The target is the protein component of ribonuclease P from Verrucomicrobiota, part of the enzyme that trims precursor tRNAs. Its site spans helices, strands and loops, mixing arginines and lysines with nonpolar side chains.

Target sequence: MAAQTPERLRFGRDTRLKQGRDFARVRQQGQRLVIGCLIANWRPLAAECGSRLGVVTSRKVGSAVARNRARRLLREAFRLHQHELAQPLELVLVARPSIAGKGFADVEQDFLTTLRKAKLLK

Starting nanobody: QWQLVESGGGLVQAGGSLRLSCTASGFTFYYYHFGWYRQTAGNEREWVAFIIDQGETGYADSVKGRFTISRDNAKNTVYLQMNSLKPEDTAVYYCAAEEEFLLNQSWGQGTPVTVSS

This is the structural model for those sequences.
Amino acid sequence: MAAQTPERLRFGRDTRLKQGRDFARVRQQGQRLVIGCLIANWRPLAAECGSRLGVVTSRKVGSAVARNRARRLLREAFRLHQHELAQPLELVLVARPSIAGKGFADVEQDFLTTLRKAKLLK
Amino acid sequence: QWQLVESGGGLVQAGGSLRLSCTASGFTFYYYHFGWYRQTAGNEREWVAFIIDQGETGYADSVKGRFTISRDNAKNTVYLQMNSLKPEDTAVYYCAAEEEFLLNQSWGQGTPVTVSS
Repeated sequence: MAAQTPERLRFGRDTRLKQGRDFARVRQQGQRLVIGCLIANWRPLAAECGSRLGVVTSRKVGSAVARNRARRLLREAFRLHQHELAQPLELVLVARPSIAGKGFADVEQDFLTTLRKAKLLK
Repeated sequence: QWQLVESGGGLVQAGGSLRLSCTASGFTFYYYHFGWYRQTAGNEREWVAFIIDQGETGYADSVKGRFTISRDNAKNTVYLQMNSLKPEDTAVYYCAAEEEFLLNQSWGQGTPVTVSS
């Protein structure tokens, strides 16, 4: 069933970083913060842009199943809170190995703490 | 203890090519992410390229289309193929290893590249 989602909560093709060049731009020009199970690397975008998210995992997180779960947890945290951002961002989230032992609530808390400490919340 | 050793630098005419190698020892290469950086005298090191443990790559705009990073896990080696070289590519090139992407960089000693016009 196709659910109607508010535009700010949509997470479609335009909201994902799709090429290594996009990761490279955020890495070269952005800011970085490490909180708990994730590393955040971001740069601000113009107000008329939508935010974009890239997610990076590593083999140290675990199996392909564990890495896919880590990606889902990080994407879901972003999806639920992206409308709370003070401005649009290009954002890269890197799953740290410790994410493998965490449930969504813990990942969400680490994400929100990251946004607060980075002063990225409204 | 582990080490990174760069090789393959040298003098080359503009328009030419070089392949840099970075051989790693003393750790589990499979789990590491790698990058190439370069530095000219009096300037900060400039990021050039990365490759993560799963093979995804990224390039600085100044080298995109001309440089290719790759890895050979069996040889514990990262490569930077540099084509269509320009005088502005002249720098000391450094290999970096990251245990976690964006964190904990360890560096080689560098290999100089000079591109003459």

All structures and binding effects here are computed, not measured. Numbering runs sequentially along each chain and follows no antibody scheme. Each mutant edits the incumbent, the best binder so far, which is initially the starting nanobody.

Binder Tyr31 lies against target Arg59 and Lys60, Asp53 touches target Ser58 and hydrogen-bonds with Arg59, and Gln54 bonds to target Thr57 and Arg71. Were the binder to carry Y31D, D53S and Q54Y, how would it fare?

It is predicted to fare worse, so the incumbent stays. No reliable binding arrangement emerges. Disrupted CDR2 hydrogen bonds may contribute, but the edits cannot be separated.

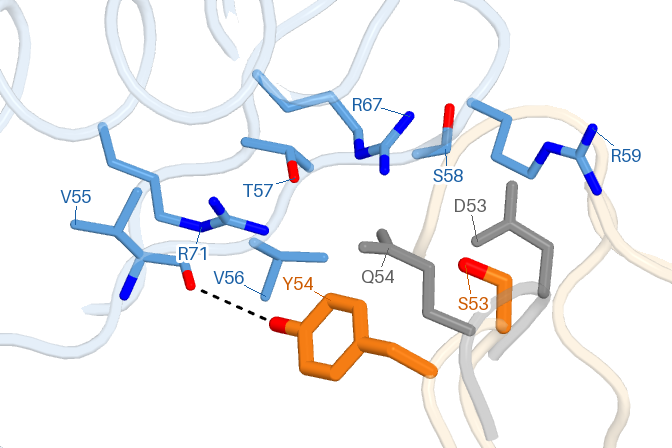
Q54Y and D53S near target Thr57, Ser58, Arg59 and Arg71, with old side chains gray, new ones orange and target residues blue. Only one of the repeated predictions is pictured each time, with dashes for its possible hydrogen bonds; the discussion ignores those that don't recur across predictions.

Binder Glu56 rests on target Phe23, Tyr59 grazes target Ala24, and Glu98 forms a salt bridge with target Arg27. Do E56M, Y59L and E98Q give better affinity?

Yes, predicted affinity improves, and all three carry forward. Met56 covers target Gly20 and Phe23, Leu59 remains peripheral, and Gln98 loses the bridge. Binder Asp61 gains a backbone hydrogen bond to target Gln28. Methionine plausibly suits the aromatic neighbor better than a charged group does.

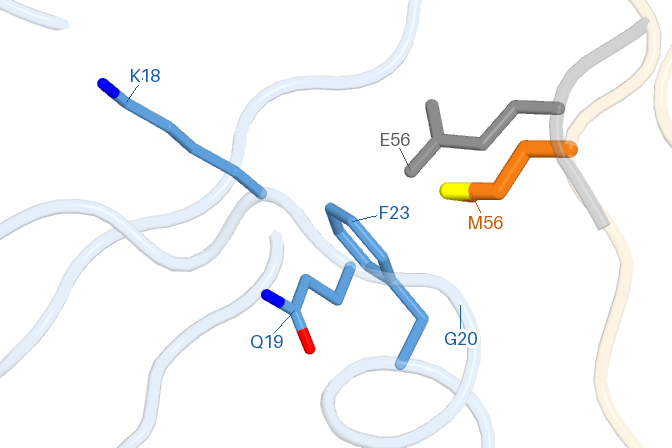
E56M beside target Gly20 and Phe23.

Binder Asp53 bonds with target Arg59, Phe101 sits on target Val56 and Val94, and Leu103 on target Val34 and Ile39. Is the mutant with D53N, F101W and L103I a poorer binder than the incumbent?

Yes, far poorer in the prediction. Asn53 loses the Arg59 bonds, and Ile103 only skims the surface. Trp101 reaches more target residues, including Phe23, Arg27 and Asn41, but binder Tyr37 and Trp47 let go of Arg27. A larger ring's extra contacts need not offset losses elsewhere.

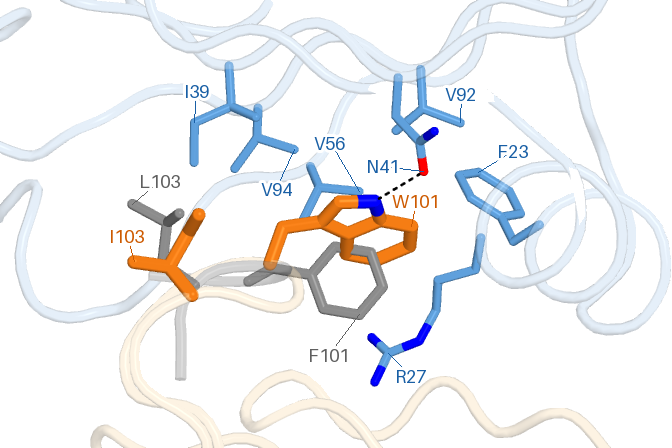
F101W and L103I among target Phe23, Arg27, Ile39, Asn41 and Val94.

Binder Tyr31 contacts target Arg59 and Lys60, Leu59 brushes target Ala24 and Gln28, and Leu102 nestles among target Arg27, Arg32 and Asn41. Which tag fits Y31D, L59Y and L102F: better, worse or tie?

Worse, by a wide computed margin, with no dependable placement on the target. Tyrosine at 59 was accommodated earlier, so suspicion falls more on the ring lost at 31 or the bulk added at 102.

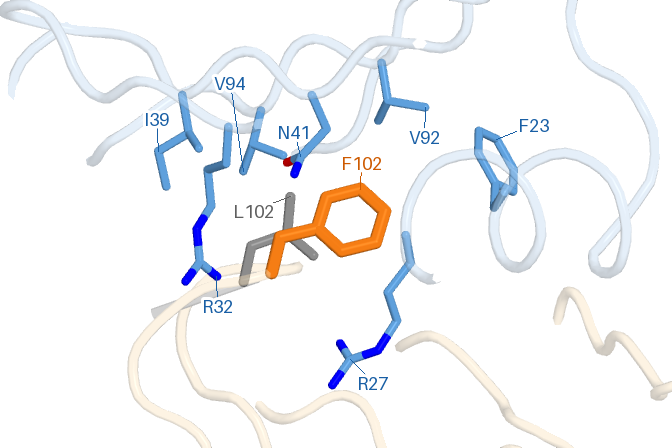
L102F near target Arg27, Arg32 and Asn41.

Binder Asp53 holds target Arg59, Glu99 pairs with target Lys60, and Phe101 covers target Val56 and Val94. How would the binder fare with D53R, E99K and F101W?

The prediction is far worse, and the bound geometry is uncertain. Turning two acids into bases probably brings repulsion from this positively charged stretch of the target.

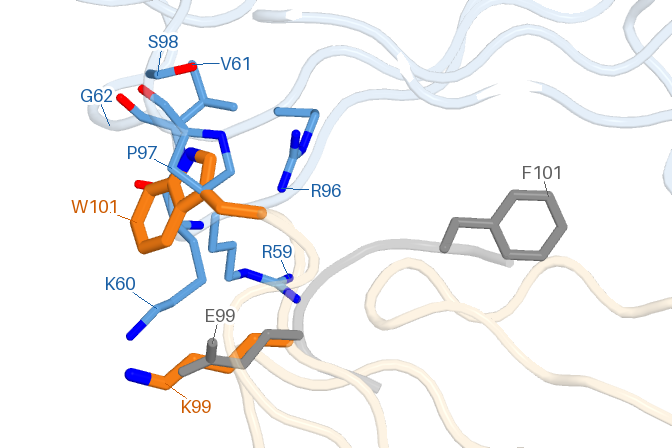
F101W and E99K laid onto the incumbent's pose, with target Arg59, Lys60, Arg96 and Pro97.

Neither binder Phe34 nor Ile52 makes lasting contact with the target. Do F34M and I52L improve on the incumbent's affinity?

Yes, modelled affinity is better, and this mutant becomes the incumbent. Met34 stays off the target, Leu52 just reaches target Val56, and binder Gln54 now leans on target Arg59. These small changes do not clearly explain the gain; the binder's loops may settle differently.

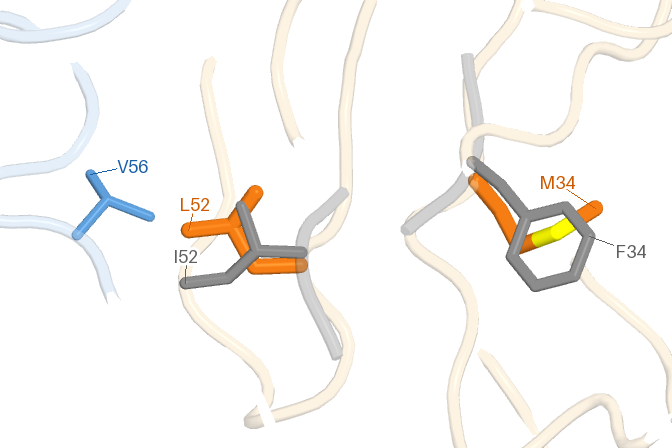
I52L and F34M with target Val56.

Binder His33 grazes target Thr57 and Ser58, Glu99 bridges to target Lys60, and Glu100 bridges to target Arg96 while touching Pro97. Do H33T, E99Q and E100F make a poorer binder?

Yes, it is predicted to be much poorer, and its contacts cannot be assigned with confidence. Removing two acids that pair with target bases is a plausible cause.

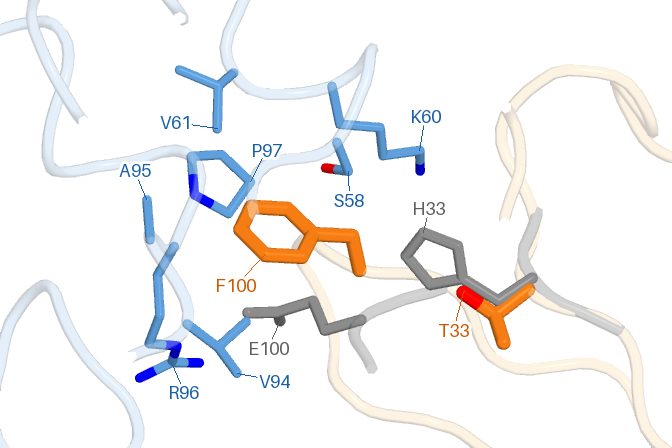
E100F and H33T laid onto the incumbent's pose, near target Ser58, Lys60, Arg96 and Pro97.

Binder Tyr31 lies along target Arg59 and Lys60, while Gln98 hardly reaches target Arg27. Is Y31K with Q98E better, worse or a tie?

Better, as computed, and both edits are kept. Glu98 restores the Arg27 salt bridge. Lys31 and binder Tyr32 contact target Lys60, and binder Glu100 settles against target Arg96, although binder Gln54 loses contacts with target Arg59 and Arg67. The bridge probably helps, but an earlier mutant improved while giving it up, and Lys31 may share the credit.

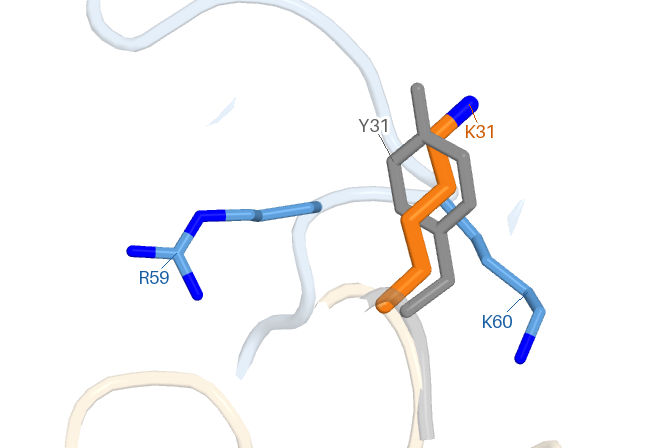
Y31K beside target Arg59 and Lys60.

Binder Leu52 lightly touches target Val56, and Phe101 rests on that valine and target Val94. Were the binder to carry L52M and F101Y, how would it compare?

It is expected to bind worse than the incumbent. Met52 meets Val56 more fully and Tyr101 retains both valines, so the contacts do not explain the drop. Placing a hydroxyl in nonpolar surroundings may be costly.

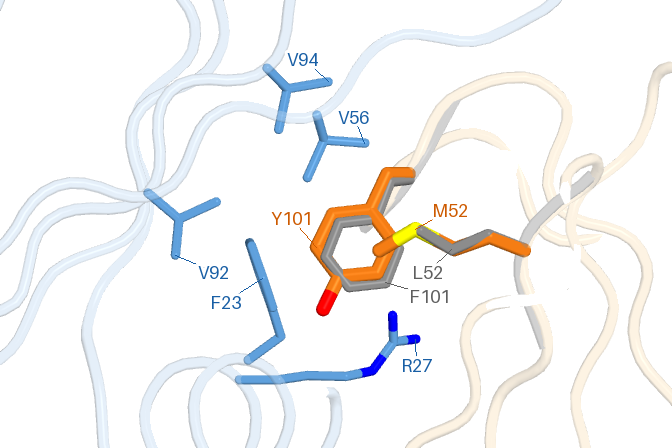
F101Y and L52M near target Val56, Val92 and Val94.

Binder Phe50 lies over target Phe23, Ala24 and Arg27, Glu98 pairs with that arginine, and Phe101 covers target Val56 and Val94. Do F50Y, E98R and F101L give better affinity?

No, computed affinity is far poorer, with no trustworthy complex to inspect. Arg98 would put like charges together and Leu101 would offer the valines less surface, either of which could hurt.

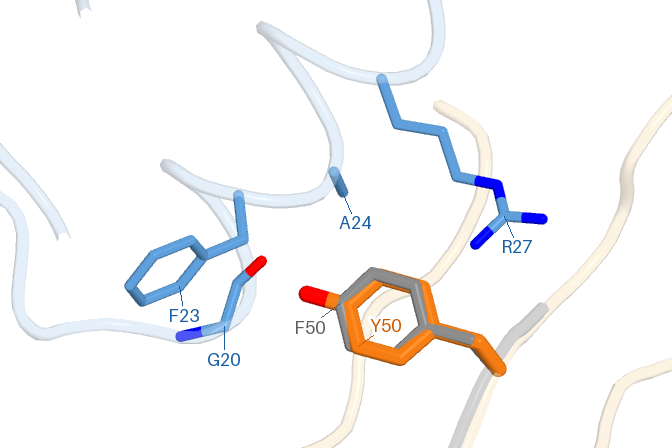
F50Y laid onto the incumbent's pose, by target Gly20, Phe23, Ala24 and Arg27.

Binder Asp53 engages target Ser58 and Arg59, while binder Gly58 skims target Gly20 and Ala24. Is the mutant with D53N and G58W a poorer binder?

Yes, the prediction is far poorer, and its position on the target is unresolved. Asn53 lacked the Arg59 bonds in an earlier mutant, and tryptophan may not fit where glycine approaches the helix.

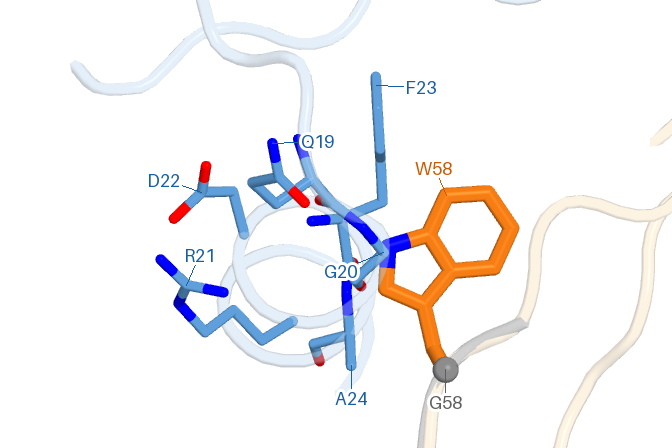
G58W laid onto the incumbent's pose, near target Gly20, Arg21 and Ala24.

Binder Leu102 contacts target Arg27, Arg32 and Asn41, and Leu103 covers target Val34 and Ile39. Should L102F with L103G be tagged better, worse or tie?

Worse, with a large predicted loss. Phe102 keeps its backbone hydrogen bond to Arg32 and reaches target Val92, but Gly103 makes only glancing contact, and binder Phe50 comes off Arg27. Stripping away the side chain at 103 probably leaves a nonpolar patch uncovered.

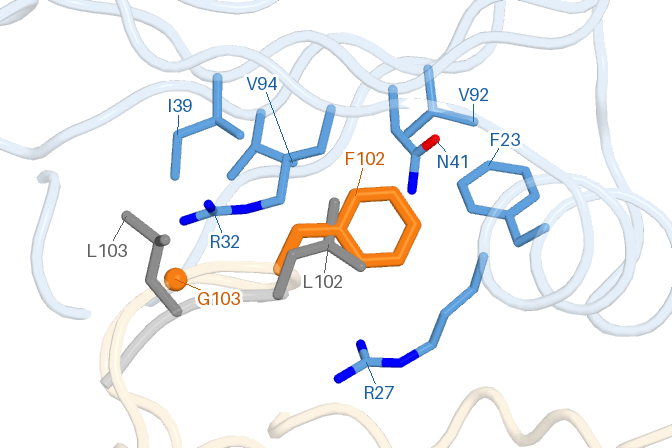
L102F and L103G among target Arg27, Arg32, Ile39 and Asn41.

Binder Asp53 hydrogen-bonds with target Arg59, and Glu100 lies against target Arg96 and Pro97, pairing with the arginine's charge. How would D53T with E100Y fare?

Far worse than the incumbent, as modelled. Thr53 touches target Ser58 without the Arg59 bonds, and binder Tyr30 loses its own bond to Arg59. Tyr100 sits instead on target Asn41, Val92 and Val94. That new packing apparently cannot replace the polar anchors.

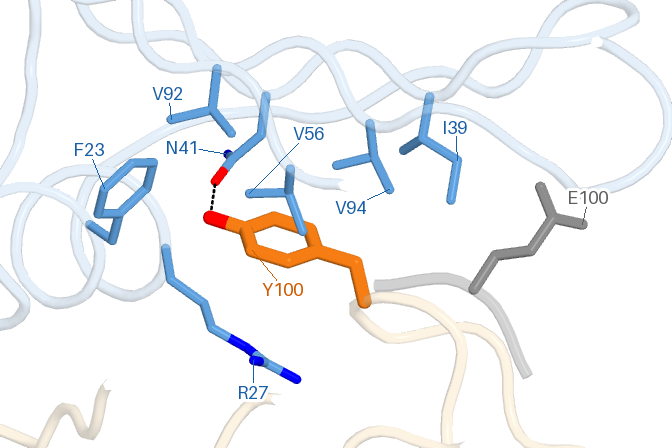
E100Y near target Asn41, Val92 and Val94, with the incumbent laid onto the mutant's pose.

Binder Tyr30 rests on target Arg59 and bonds to it through the backbone, while Leu102 fits among target Arg27, Arg32 and Asn41. Do Y30S and L102F raise affinity?

No, predicted affinity falls sharply. Both positions keep their backbone hydrogen bonds, but Ser30 no longer lies against Arg59, Phe102 packs only against Arg27, and binder Phe50 loses that arginine. Side-chain fit seems to matter even when backbone bonds survive.

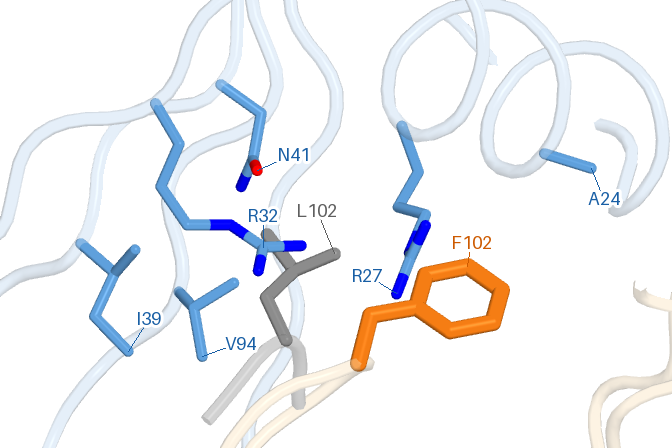
L102F beside target Arg27, Arg32, Ile39 and Asn41.

Binder Asp53 grips target Ser58 and Arg59, Leu103 meets target Val34 and Ile39, and Gln105 brushes target Arg27. Do D53M, L103W and Q105L make a poorer binder?

Yes, a far poorer one by prediction, with no convincing bound arrangement. Methionine cannot reproduce aspartate's side-chain hydrogen bonding, and tryptophan may be too large for the leucine's patch.

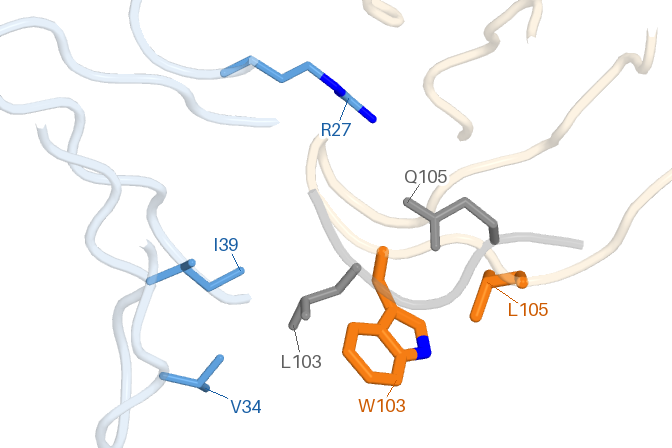
L103W and Q105L laid onto the incumbent's pose, with target Arg27, Val34 and Ile39.

Binder Glu98 bridges to target Arg27, and Leu103 lies across target Val34 and Ile39. Is E98D with L103G better, worse or a tie?

Much worse, as computed. Asp98 preserves the salt bridge, whereas Gly103 leaves both nonpolar partners, and binder Phe50 again loses Arg27. The missing leucine is the likelier cause, though the shorter acid could contribute.

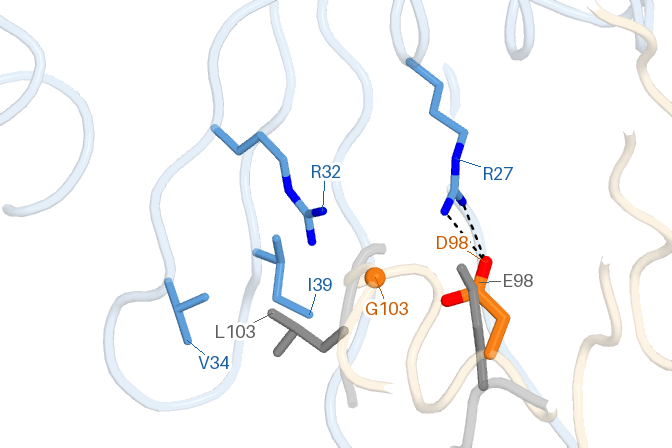
L103G and E98D near target Arg27, Arg32, Val34 and Ile39.

Binder Tyr32 leans on target Lys60, and Leu103 on target Val34 and Ile39. Were the binder to carry Y32R and L103D, how would it fare?

It is expected to fare far worse, and no reliable contacts can be read. A positive charge beside lysine and an acid against nonpolar side chains are both plausible penalties.

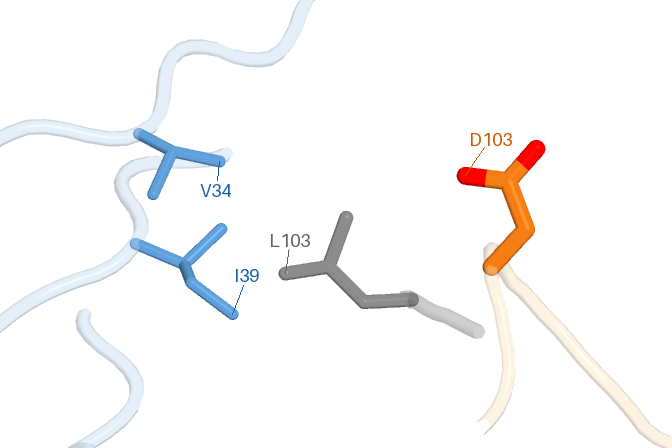
L103D laid onto the incumbent's pose, by target Val34 and Ile39.

Binder Tyr30 contacts target Arg59, and Phe50 spans target Phe23, Ala24 and Arg27. Do Y30F and F50Y give better affinity than the incumbent has?

No, modelled affinity is far poorer. Phe30 keeps the Arg59 contacts, while Tyr50 gains a hydrogen bond to the backbone of target Gly20 but loses Phe23. This suggests an unfavorable trade at 50, although neither edit is tested alone.

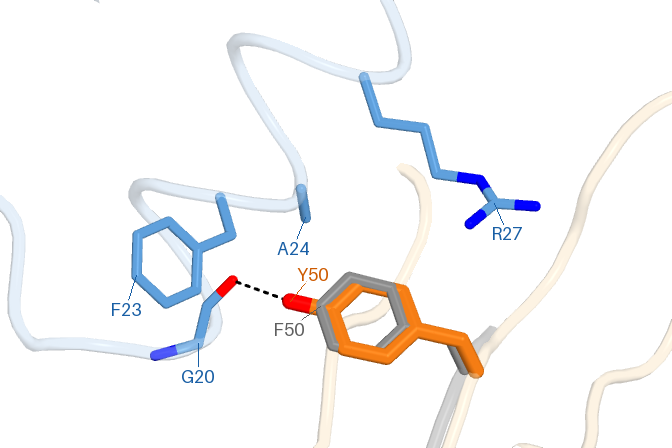
F50Y beside target Gly20, Phe23, Ala24 and Arg27.

The best design overall carries Y31K, F34M, I52L, E56M and Y59L, with Glu98 as in the start. It is predicted to bind far better than the starting nanobody, and its interface is modelled with confidence.

Final sequence: QWQLVESGGGLVQAGGSLRLSCTASGFTFYKYHMGWYRQTAGNEREWVAFILDQGMTGLADSVKGRFTISRDNAKNTVYLQMNSLKPEDTAVYYCAAEEEFLLNQSWGQGTPVTVSS

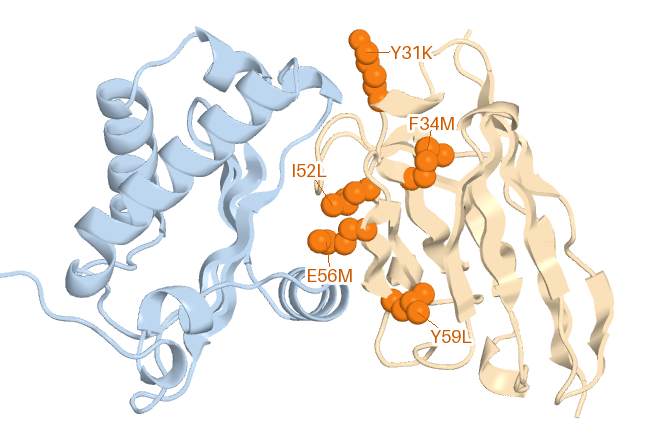
The whole final complex, with the target pale blue, the binder pale orange and side chains that differ from the start as orange spheres.

The predictions favor a binder that meets this target's basic residues with well-placed acids: Asp53 hydrogen-bonding with target Arg59, Glu98 pairing with target Arg27, and Glu100 with target Arg96. Placement seems to count for more than net charge, since the best design has Lys31 against target Lys60, flanked by binder Tyr30 and Tyr32 on target Arg59 and Lys60.

They also favor closely fitted nonpolar side chains: Phe101 on target Val56 and Val94, Leu102 between target Arg27, Arg32 and Asn41, Leu103 on target Val34 and Ile39, and Phe50 and Met56 around target Phe23. Binder framework residues Tyr37, Trp47 and Asp61 add support along the helix bearing target Arg27 and Gln28.

The predictions disfavor mutants that replace binder Asp53 or Glu100, reverse the charge of CDR3 acids, add a hydroxyl to Phe50 or Phe101, or reshape the side chains at 101 to 103. Because every mutant combines edits, these preferences are inferred from patterns across the series.